# A nanobody against an archaeal tubulin/FtsZ GTPase domain

The binder covers a patch where a glutamate-rich helix lies beside β-strands that expose nonpolar side chains. This surface belongs to a tubulin/FtsZ GTPase domain-containing protein from Candidatus Thermoplasmatota. All structures here are predicted, and the binding outcomes are computed from them rather than measured.

Target sequence: MDVRVIGVGTLGRRMVVSLAKERKLKAQFVVVDDGDCDCCMTLTLDELKEAVPEILSADRVFILGALGGRTGTRAVEILIEHPAAASPRVEFYLVLPFAAESLRRRRAERLVARMKELGASVHLFDNEHLLRLNGHTTLRRAITIFPMRIQEAMYNFFRLSKETLEYEGFRLKDLDREIRLLEAVPAR

Starting nanobody (VHH): QVQLVESGGGLVQAGGSLRLSCAASGSISGRYRMGWYRQAPGKQRELVAAILSSGSTRYADSVKGRFTISRDNAKNTVYLQMNSLKPGDTAVYYCNLLYFGGGILDEYWGQGTQVTVSS

Here is the predicted structure of the unmutated complex.
């Protein structure tokens, strides 16, 4: 089974680099960003436009990133123009910006609405929910939670033990309290 | 299957020039990008220049105006003309080919060629 994991924008790149460096996942790793990656294939937005059919042709495709920024949002816009992006074999894992980032937030929400209209499989992680942790943790620690949850989802798909799962200096088990605090608050 | 053969590296004085070549051998029947990356000791590999399947070129900001990438499609060969070289250009330079066609997305790397710029 051919699996492709695509990181879009700065956060997507960070997540994909972390996954690829662990060398536990049998997948082709691709980054769409203006920066370079020393452990995986990197495409510009212009190159992505030419390669969308190939990018989306694997048996399973996972697209990871944050919306609201320039490159990550534009990459998702390019990908969803292709009909294959609506296939259930293609799954998007996307972090929404804080509501205080009003222009970025509105752009992200419009894109997500379009993706749902097209029937794309989208898993959303809303940074606004992190405000529920006010007074319980630091911002640096809080902003790793959703990237960690996305990496956990990748580990679950590959049936890997999460015991040593780590992202940017934090282990999944070290975020257990924060995750439980977020899960105790009903979804809105 | 594609093999990349680099040539043209070496030692050069600051202000001098070098021309790198990379020939792709093997069967290539799809679209591809070719380019050059470089890696200095203790640093991450970085893009230097690329020529896209469309023929469009891209350059790192640090080399714009000094380096020129070109391609000979008949020979499947890419060239990097490096002028006004600086000690900061010292690195191993890697040829890269990104292939996409027929549902395949693959990347190939050369062995690398050393460029050393002395003051």
């Amino acid at each position: 089974m051919d699996v492709r994991v695509i990181g879009v924008g700065t956060l997507g790149r960070r997540m994909v680099v972390s996954l690829a460096k662990e060398r536990k996942l049998k997948a082709q790793f691709v980054v769409v960003d203006d920066g370079d990656c020393d452990c995986c294939m990197t495409l510009t937005l212009d190159e992505l436009k030419e390669a969308v059919p190939e990018i989306l042709s694997a048996d399973r495709v996972f697209i990871l990133g944050a919306l609201g920024g320039r490159t990550g949002t534009r990459a998702v816009e390019i990908l969803i123009e292709h009909p294959a992006a609506a296939s259930p074999r293609v799954e998007f894992y996307l972090v929404l910006p804080f509501a205080a980032e009003s222009l970025r937030r509105r752009r992200a929400e419009r894109l997500v609405a379009r993706m749902k209209e097209l029937g794309a499989s989208v898993h959303l992680f809303d940074n606004e929910h992190l405000l529920r942790l006010n007074g319980h943790t630091t911002l640096r620690r809080a902003i790793t939670i959703f990237p960690m949850r996305i990496q956990e989802a990748m580990y679950n798909f590959f049936r890997l033990s999460k015991e040593t799962l780590e992202y940017e200096g934090f282990r999944l088990k070290d975020l257990d309290r924060e995750i439980r605090l977020l899960e105790a608050v009903p979804a809105r | 299957q594609v093999q990349l053969v680099e040539s043209g590296g070496g030692l050069v004085q600051a202000g001098g020039s070098l021309r790198l070549s990379c020939a792709a051998s093997g069967s290539i029947s799809g679209r591809y990008r070719m380019g050059w990356y470089r890696q200095a000791p203790g640093k991450q590999r970085e893009l230097v220049a690329a020529i896209l399947s469309s023929g469009s070129t891209r350059y790192a900001d640090s080399v714009k105006g000094r380096f020129t990438i070109s391609r000979d499609n008949a020979k499947n060969t890419v060239y990097l003309q490096m002028n006004s070289l600086k000690p900061g250009d010292t690195a191993v330079y890697y040829c890269n080919l990104l292939y996409f066609g027929g549902g395949i997305l693959d990347e190939y790397w050369g062995q690398g060629t050393q460029v050393t710029v002395s003051s």

Residues are numbered sequentially along each chain, not by an antibody scheme. Each candidate mutates the template, meaning the best design so far, and is compared with it.

## 1. Leu98Ile

The binder's Leu98, in CDR3, rests on the target's strand residues Met41 and Leu43. Taken on its own, Leu98Ile appears to favor binding in the prediction, and it enters the template. Ile98 touches only Met41 in this model, so the contacts do not explain the gain. A β-branched side chain may suit the local backbone.

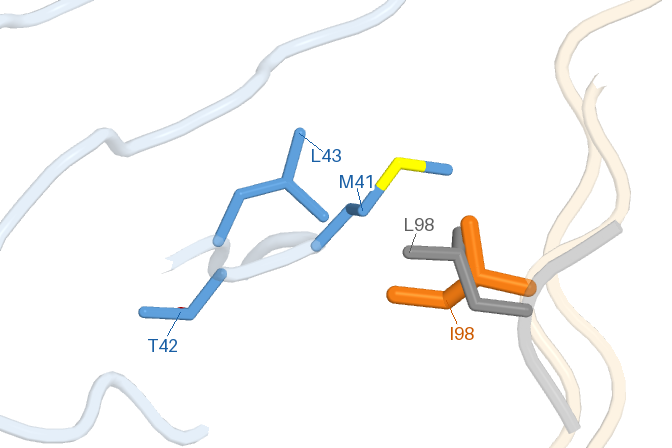
Leu98Ile near Met41, Thr42 and Leu43, with the old side chain gray, the new one orange and target residues blue. In every panel, a dashed line is a polar contact in that particular model; a bond that most other predictions lack is treated as absent in the text.

## 2. Leu105Met

Leu105 in CDR3 lies against the target's Arg4, Gln28 and Met41, with a backbone hydrogen bond to Gln28. The predicted outcome of Leu105Met is a loss of affinity, so leucine stays. Methionine keeps the hydrogen bond and Met41, but trades packing on Arg4 and Gln28 for Glu54 and Ile55. Leucine's forked shape probably fits the strands better.

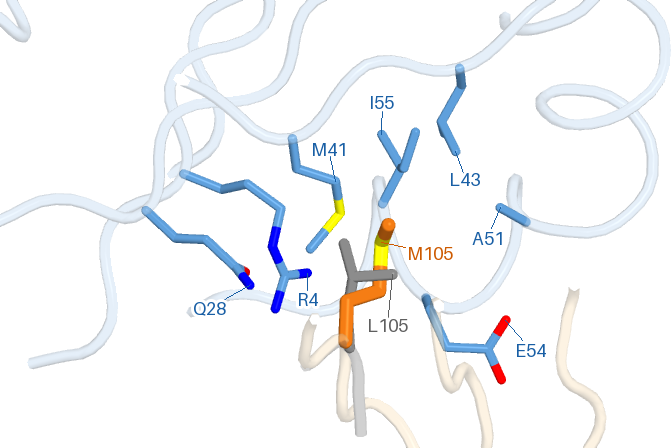
Leu105Met among target residues including Arg4, Gln28, Met41, Glu54 and Ile55.

## 3. Arg33Trp, Leu52Thr and Glu107Trp

Arg33 in CDR1 forms a salt bridge with the target's Glu47 and a hydrogen bond to the Thr42 backbone. Leu52 in CDR2 touches Glu47 and Glu50, and Glu107 in CDR3 touches Met41. With all three mutated, predicted affinity is severely compromised, and the template stands. The model cannot place this candidate reliably. Losing the salt bridge is a plausible cause, but no mutation is isolated.

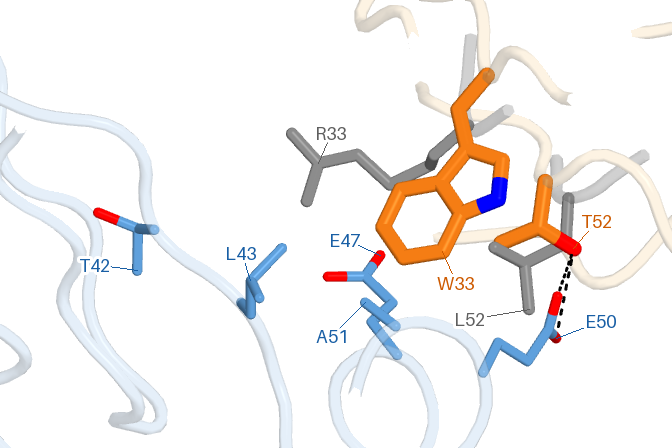
Arg33Trp and Leu52Thr near the target's Thr42, Glu47 and Glu50.

## 4. Phe100Trp

Phe100 in CDR3 lies on the target helix, across Glu50, Ala51 and Glu54. Phe100Trp appears largely inconsequential for predicted binding and is not adopted. The larger ring also reaches Glu47. Meanwhile the binder's Arg31 moves its salt bridge from Glu54 to Glu50, and both it and the binder's Ser54 lose hydrogen bonds to Glu50. These gains and losses may cancel.

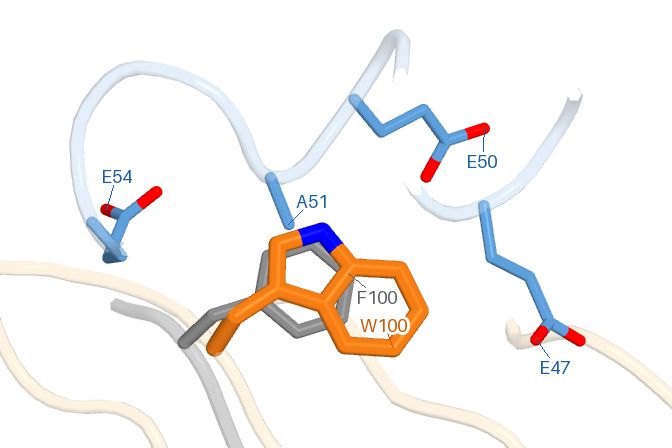
Phe100Trp beside the target's Glu47, Glu50, Ala51 and Glu54.

## 5. Gly103Ser

Gly103 in CDR3 only grazes the target's Glu54 and Ser57. Should Gly103Ser be adopted, the target is expected to be held more weakly, so glycine remains. Serine makes backbone hydrogen bonds to Arg4 and Ser57, but the binder's framework Leu47 loses its bond to Asp36, and Phe100 leaves Glu50. Adding a side chain may reshape the loop and shift the whole binder.

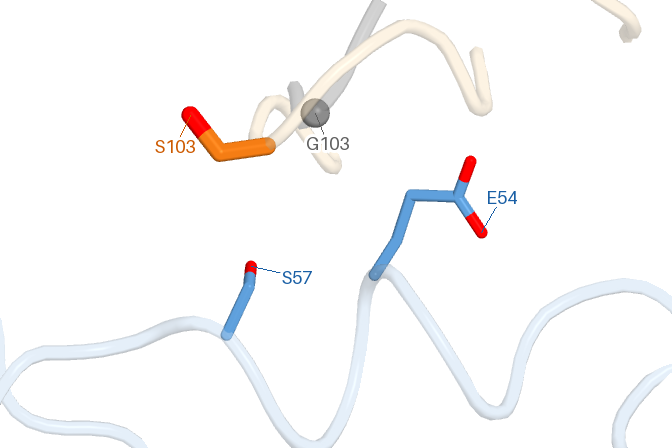
Gly103Ser next to the target's Glu54 and Ser57.

## 6. Gly101Tyr, Gly102Asn and Glu107Gln

In CDR3, Gly101 and Gly102 skim the target's Glu54, while Glu107 rests on Met41. Following these mutations, the modelled complex shows improved binding, and all three join the template. Asn102 and Gly103 gain backbone hydrogen bonds to Glu54. Tyr101 makes little contact, and Gln107 stays on Met41. Replacing two glycines may steady the loop, and removing a negative charge may suit this acidic surface, but the credit cannot be divided.

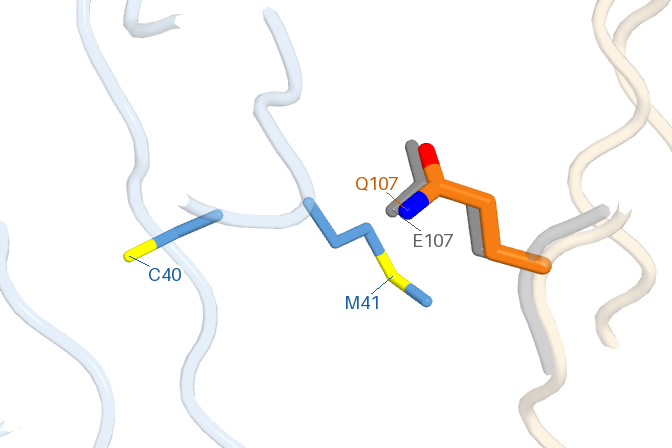
Glu107Gln beside the target's Cys40 and Met41.

## 7. Ser53Ile

Ser53 in CDR2 has no consistent contact with the target. Taken on its own, Ser53Ile appears to strongly disfavor predicted binding, and it is dropped. Ile53 packs against the target's Glu50 and hydrogen-bonds to it through backbone, while the binder's Leu52 and Ser54 also gain contact there. However, Arg33 loses its Thr42 bond and its packing on Glu47, and the binder's Arg58 loses its salt bridge to Glu47. The extra bulk probably moves the binder toward Glu50 at the expense of more valuable contacts.

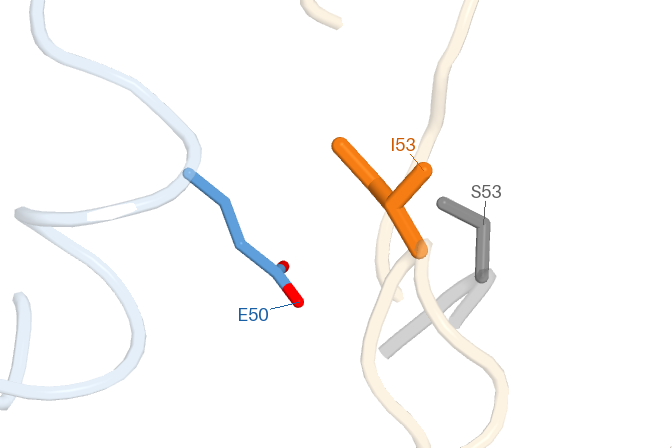
Ser53Ile beside the target's Glu50.

## 8. Arg58Asp

Arg58 in CDR2 leans on the target's Thr44 and pairs with Glu47. For Arg58Asp, the predicted outcome is a large loss of affinity, so arginine is kept. No dependable binding arrangement emerges. The likely cause is the missing salt bridge, perhaps compounded by repulsion between acidic groups.

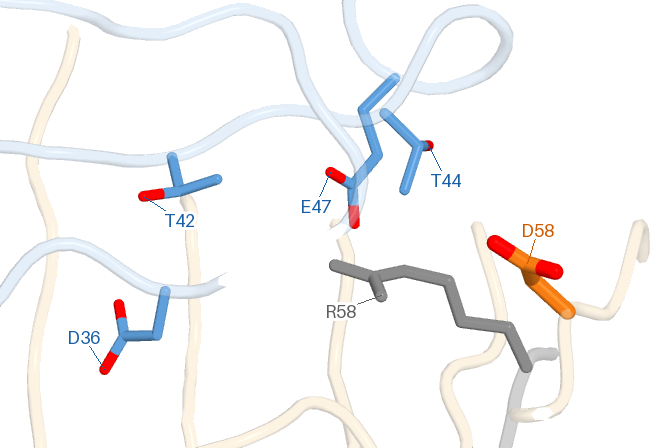
Arg58Asp near the target's Asp36, Thr42, Thr44 and Glu47.

## 9. Tyr101Gly, Ile104Leu and Gln107Glu

In CDR3, Tyr101 and Ile104 brush the target's Glu54, and Gln107 rests on Met41. Predicted affinity for this combination is compromised, leaving the template unchanged. The replacements make similar contacts, but Asn102 and Gly103 lose their backbone bonds to Glu54. Those bonds therefore seem to need more than Asn102 alone, although which mutation breaks them is unresolved.

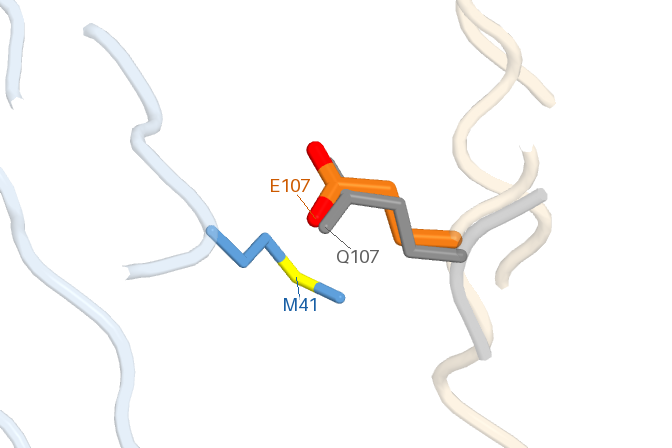
Gln107Glu against the target's Met41.

## 10. Leu105Ile

The binder's Leu105 still touches the target's Arg4, Gln28 and Met41. Leu105Ile appears highly detrimental to predicted binding and is set aside. Like methionine, isoleucine keeps the backbone bond to Gln28 but gives up packing there, reaching Glu54 and Ile55 instead. Gly103 gains a backbone bond to Arg4, yet it and Asn102 lose theirs to Glu54, and Phe100 leaves Glu50. Leucine's particular shape seems to position much of CDR3.

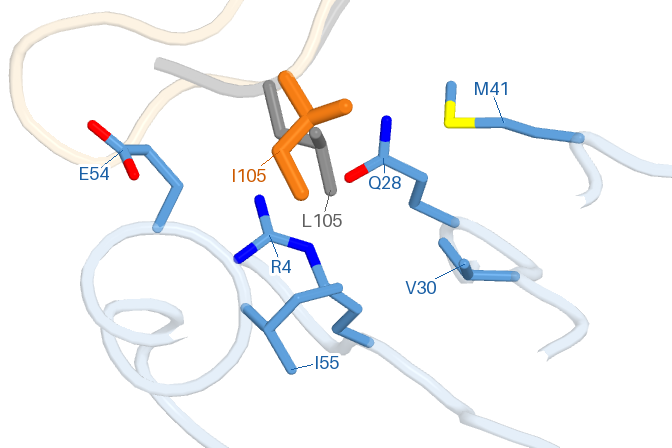
Leu105Ile among the target's Arg4, Gln28, Val30, Met41, Glu54 and Ile55.

## 11. Arg58Gln

The binder's Arg58 contacts the target's Thr44 and forms its salt bridge with Glu47. Should Arg58Gln be adopted, the target is predicted to be held far more weakly, so the template stands. The binder's placement again becomes uncertain. Because glutamine is neutral, repulsion cannot explain both results here, and arginine's charge and reach probably matter in themselves.

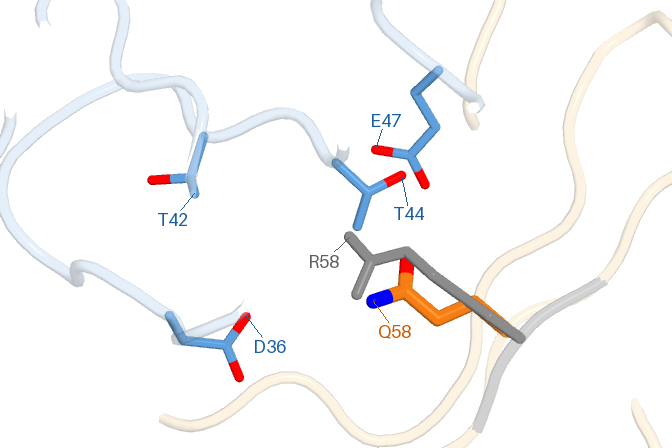
Arg58Gln, laid onto the template's pose, near the target's Asp36, Thr42, Thr44 and Glu47.

## 12. Leu52Arg

Leu52 in CDR2 sits against the target's Glu47. Following Leu52Arg, the complex shows greatly impaired binding in the prediction, and leucine is retained. There is no trustworthy pose to inspect. A positive charge might seem suited to Glu47, but the binder's Arg33 and Arg58 already pair with it, and another arginine may crowd and repel them.

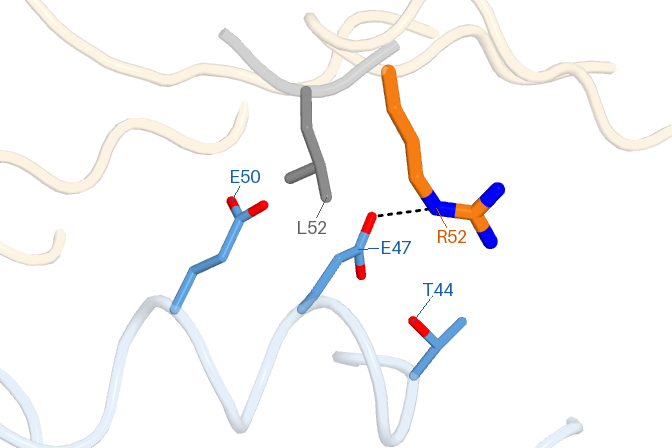
Leu52Arg near the target's Thr44, Glu47 and Glu50.

## 13. Phe100Tyr

The ring of the binder's Phe100 covers the target's Glu50, Ala51 and Glu54. Taken on its own, Phe100Tyr appears to disfavor modelled binding and is not kept. Tyrosine preserves that packing and adds a hydrogen bond to Glu50, while Leu105 stops packing on Gln28. Since the bulkier tryptophan is tolerated, the cost may come from accommodating the hydroxyl rather than from size.

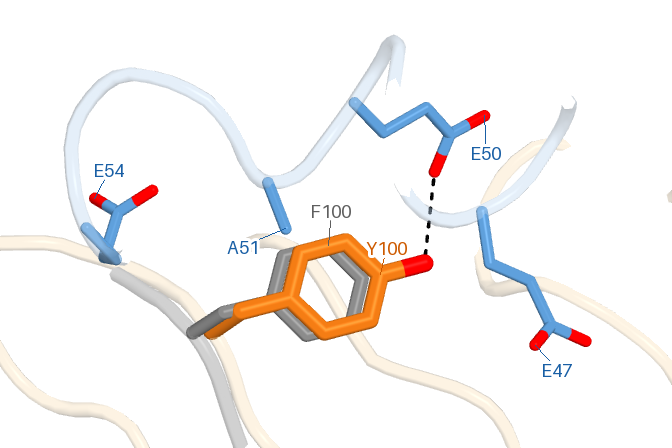
Phe100Tyr beside the target's Glu47, Glu50, Ala51 and Glu54.

## 14. Tyr101Arg

Tyr101 in CDR3 makes only glancing contact with the target's Glu54. The predicted outcome of Tyr101Arg is a steep loss of affinity, so tyrosine stays. Arginine forms no salt bridge with Glu54, and Phe100 loses contact with Glu50. These small changes do not explain so large a drop, though tyrosine may help support the loop.

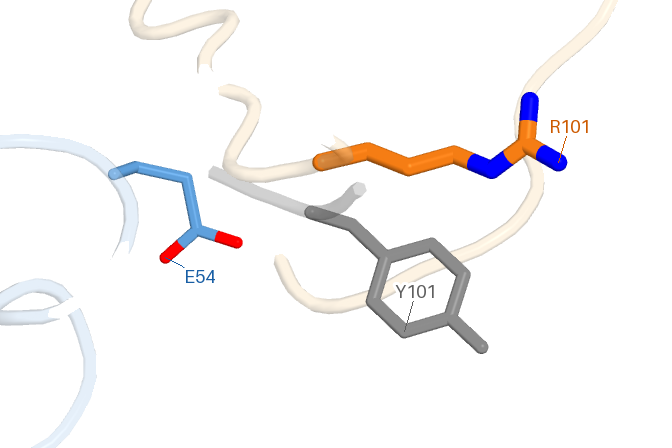
Tyr101Arg near the target's Glu54.

## 15. Ser56Pro

Ser56 in CDR2 makes no lasting contact with the target. Predicted affinity for Ser56Pro is improved, and the mutation is carried forward. Proline also stays clear of the target, but the binder's Leu52 gains packing on Glu50. Proline restricts the backbone and may hold CDR2 in a favorable shape.

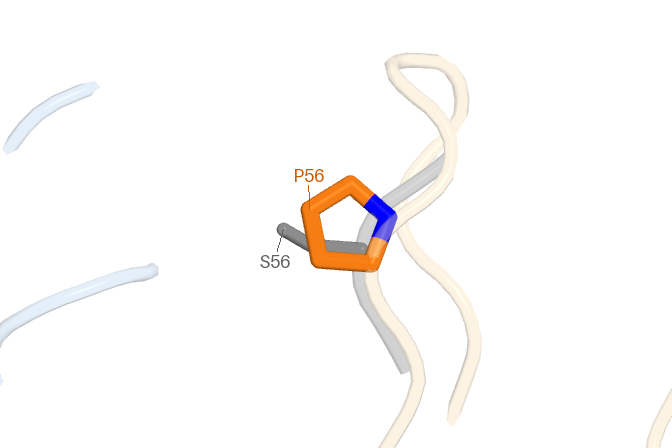
Ser56Pro, with no target residue close enough to be drawn.

## What this target wants from a binder

The best design combines Ser56Pro, Leu98Ile, Gly101Tyr, Gly102Asn and Glu107Gln. It is predicted to bind far better than the starting nanobody, with a confidently modelled interface.

Final sequence: QVQLVESGGGLVQAGGSLRLSCAASGSISGRYRMGWYRQAPGKQRELVAAILSSGPTRYADSVKGRFTISRDNAKNTVYLQMNSLKPGDTAVYYCNLIYFYNGILDQYWGQGTQVTVSS

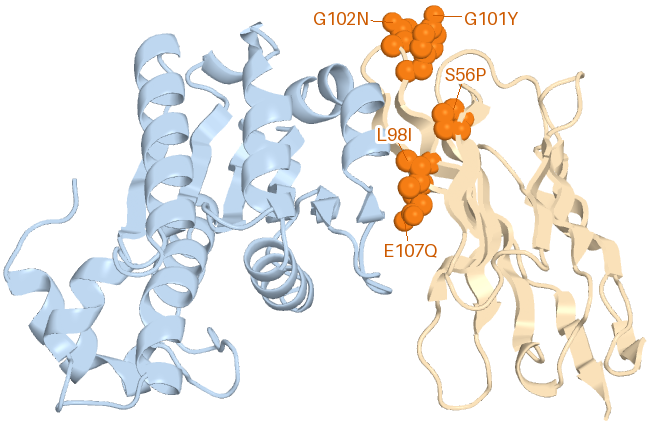
The final complex, with the target pale blue, the binder pale orange and side chains that differ from the start as orange spheres.

On the target's acidic helix, the predictions favor arginines that can reach the glutamates: Arg58 and Arg33 at Glu47, and Arg31 at Glu54. The evidence is most direct for Arg58. Between these charges they favor nonpolar packing, with Leu52 on Glu47 and Glu50, and phenylalanine or tryptophan at binder position 100 over Ala51.

On the strands, they favor Ile98 against the target's Met41 and Leu43, and specifically Leu105 against Arg4, Gln28 and Met41. They also favor loops that seem well positioned: Pro56 in CDR2, and Tyr101, Asn102 and Gln107 as a set, with Gly103 retained and the CDR3 backbone bonded to the target's Glu54.

The predictions argue against removing the charge at binder position 58, adding arginine at 52 or 101, and placing isoleucine at 53, tyrosine at 100 or serine at 103. On this surface, a new contact often comes with the loss of existing ones.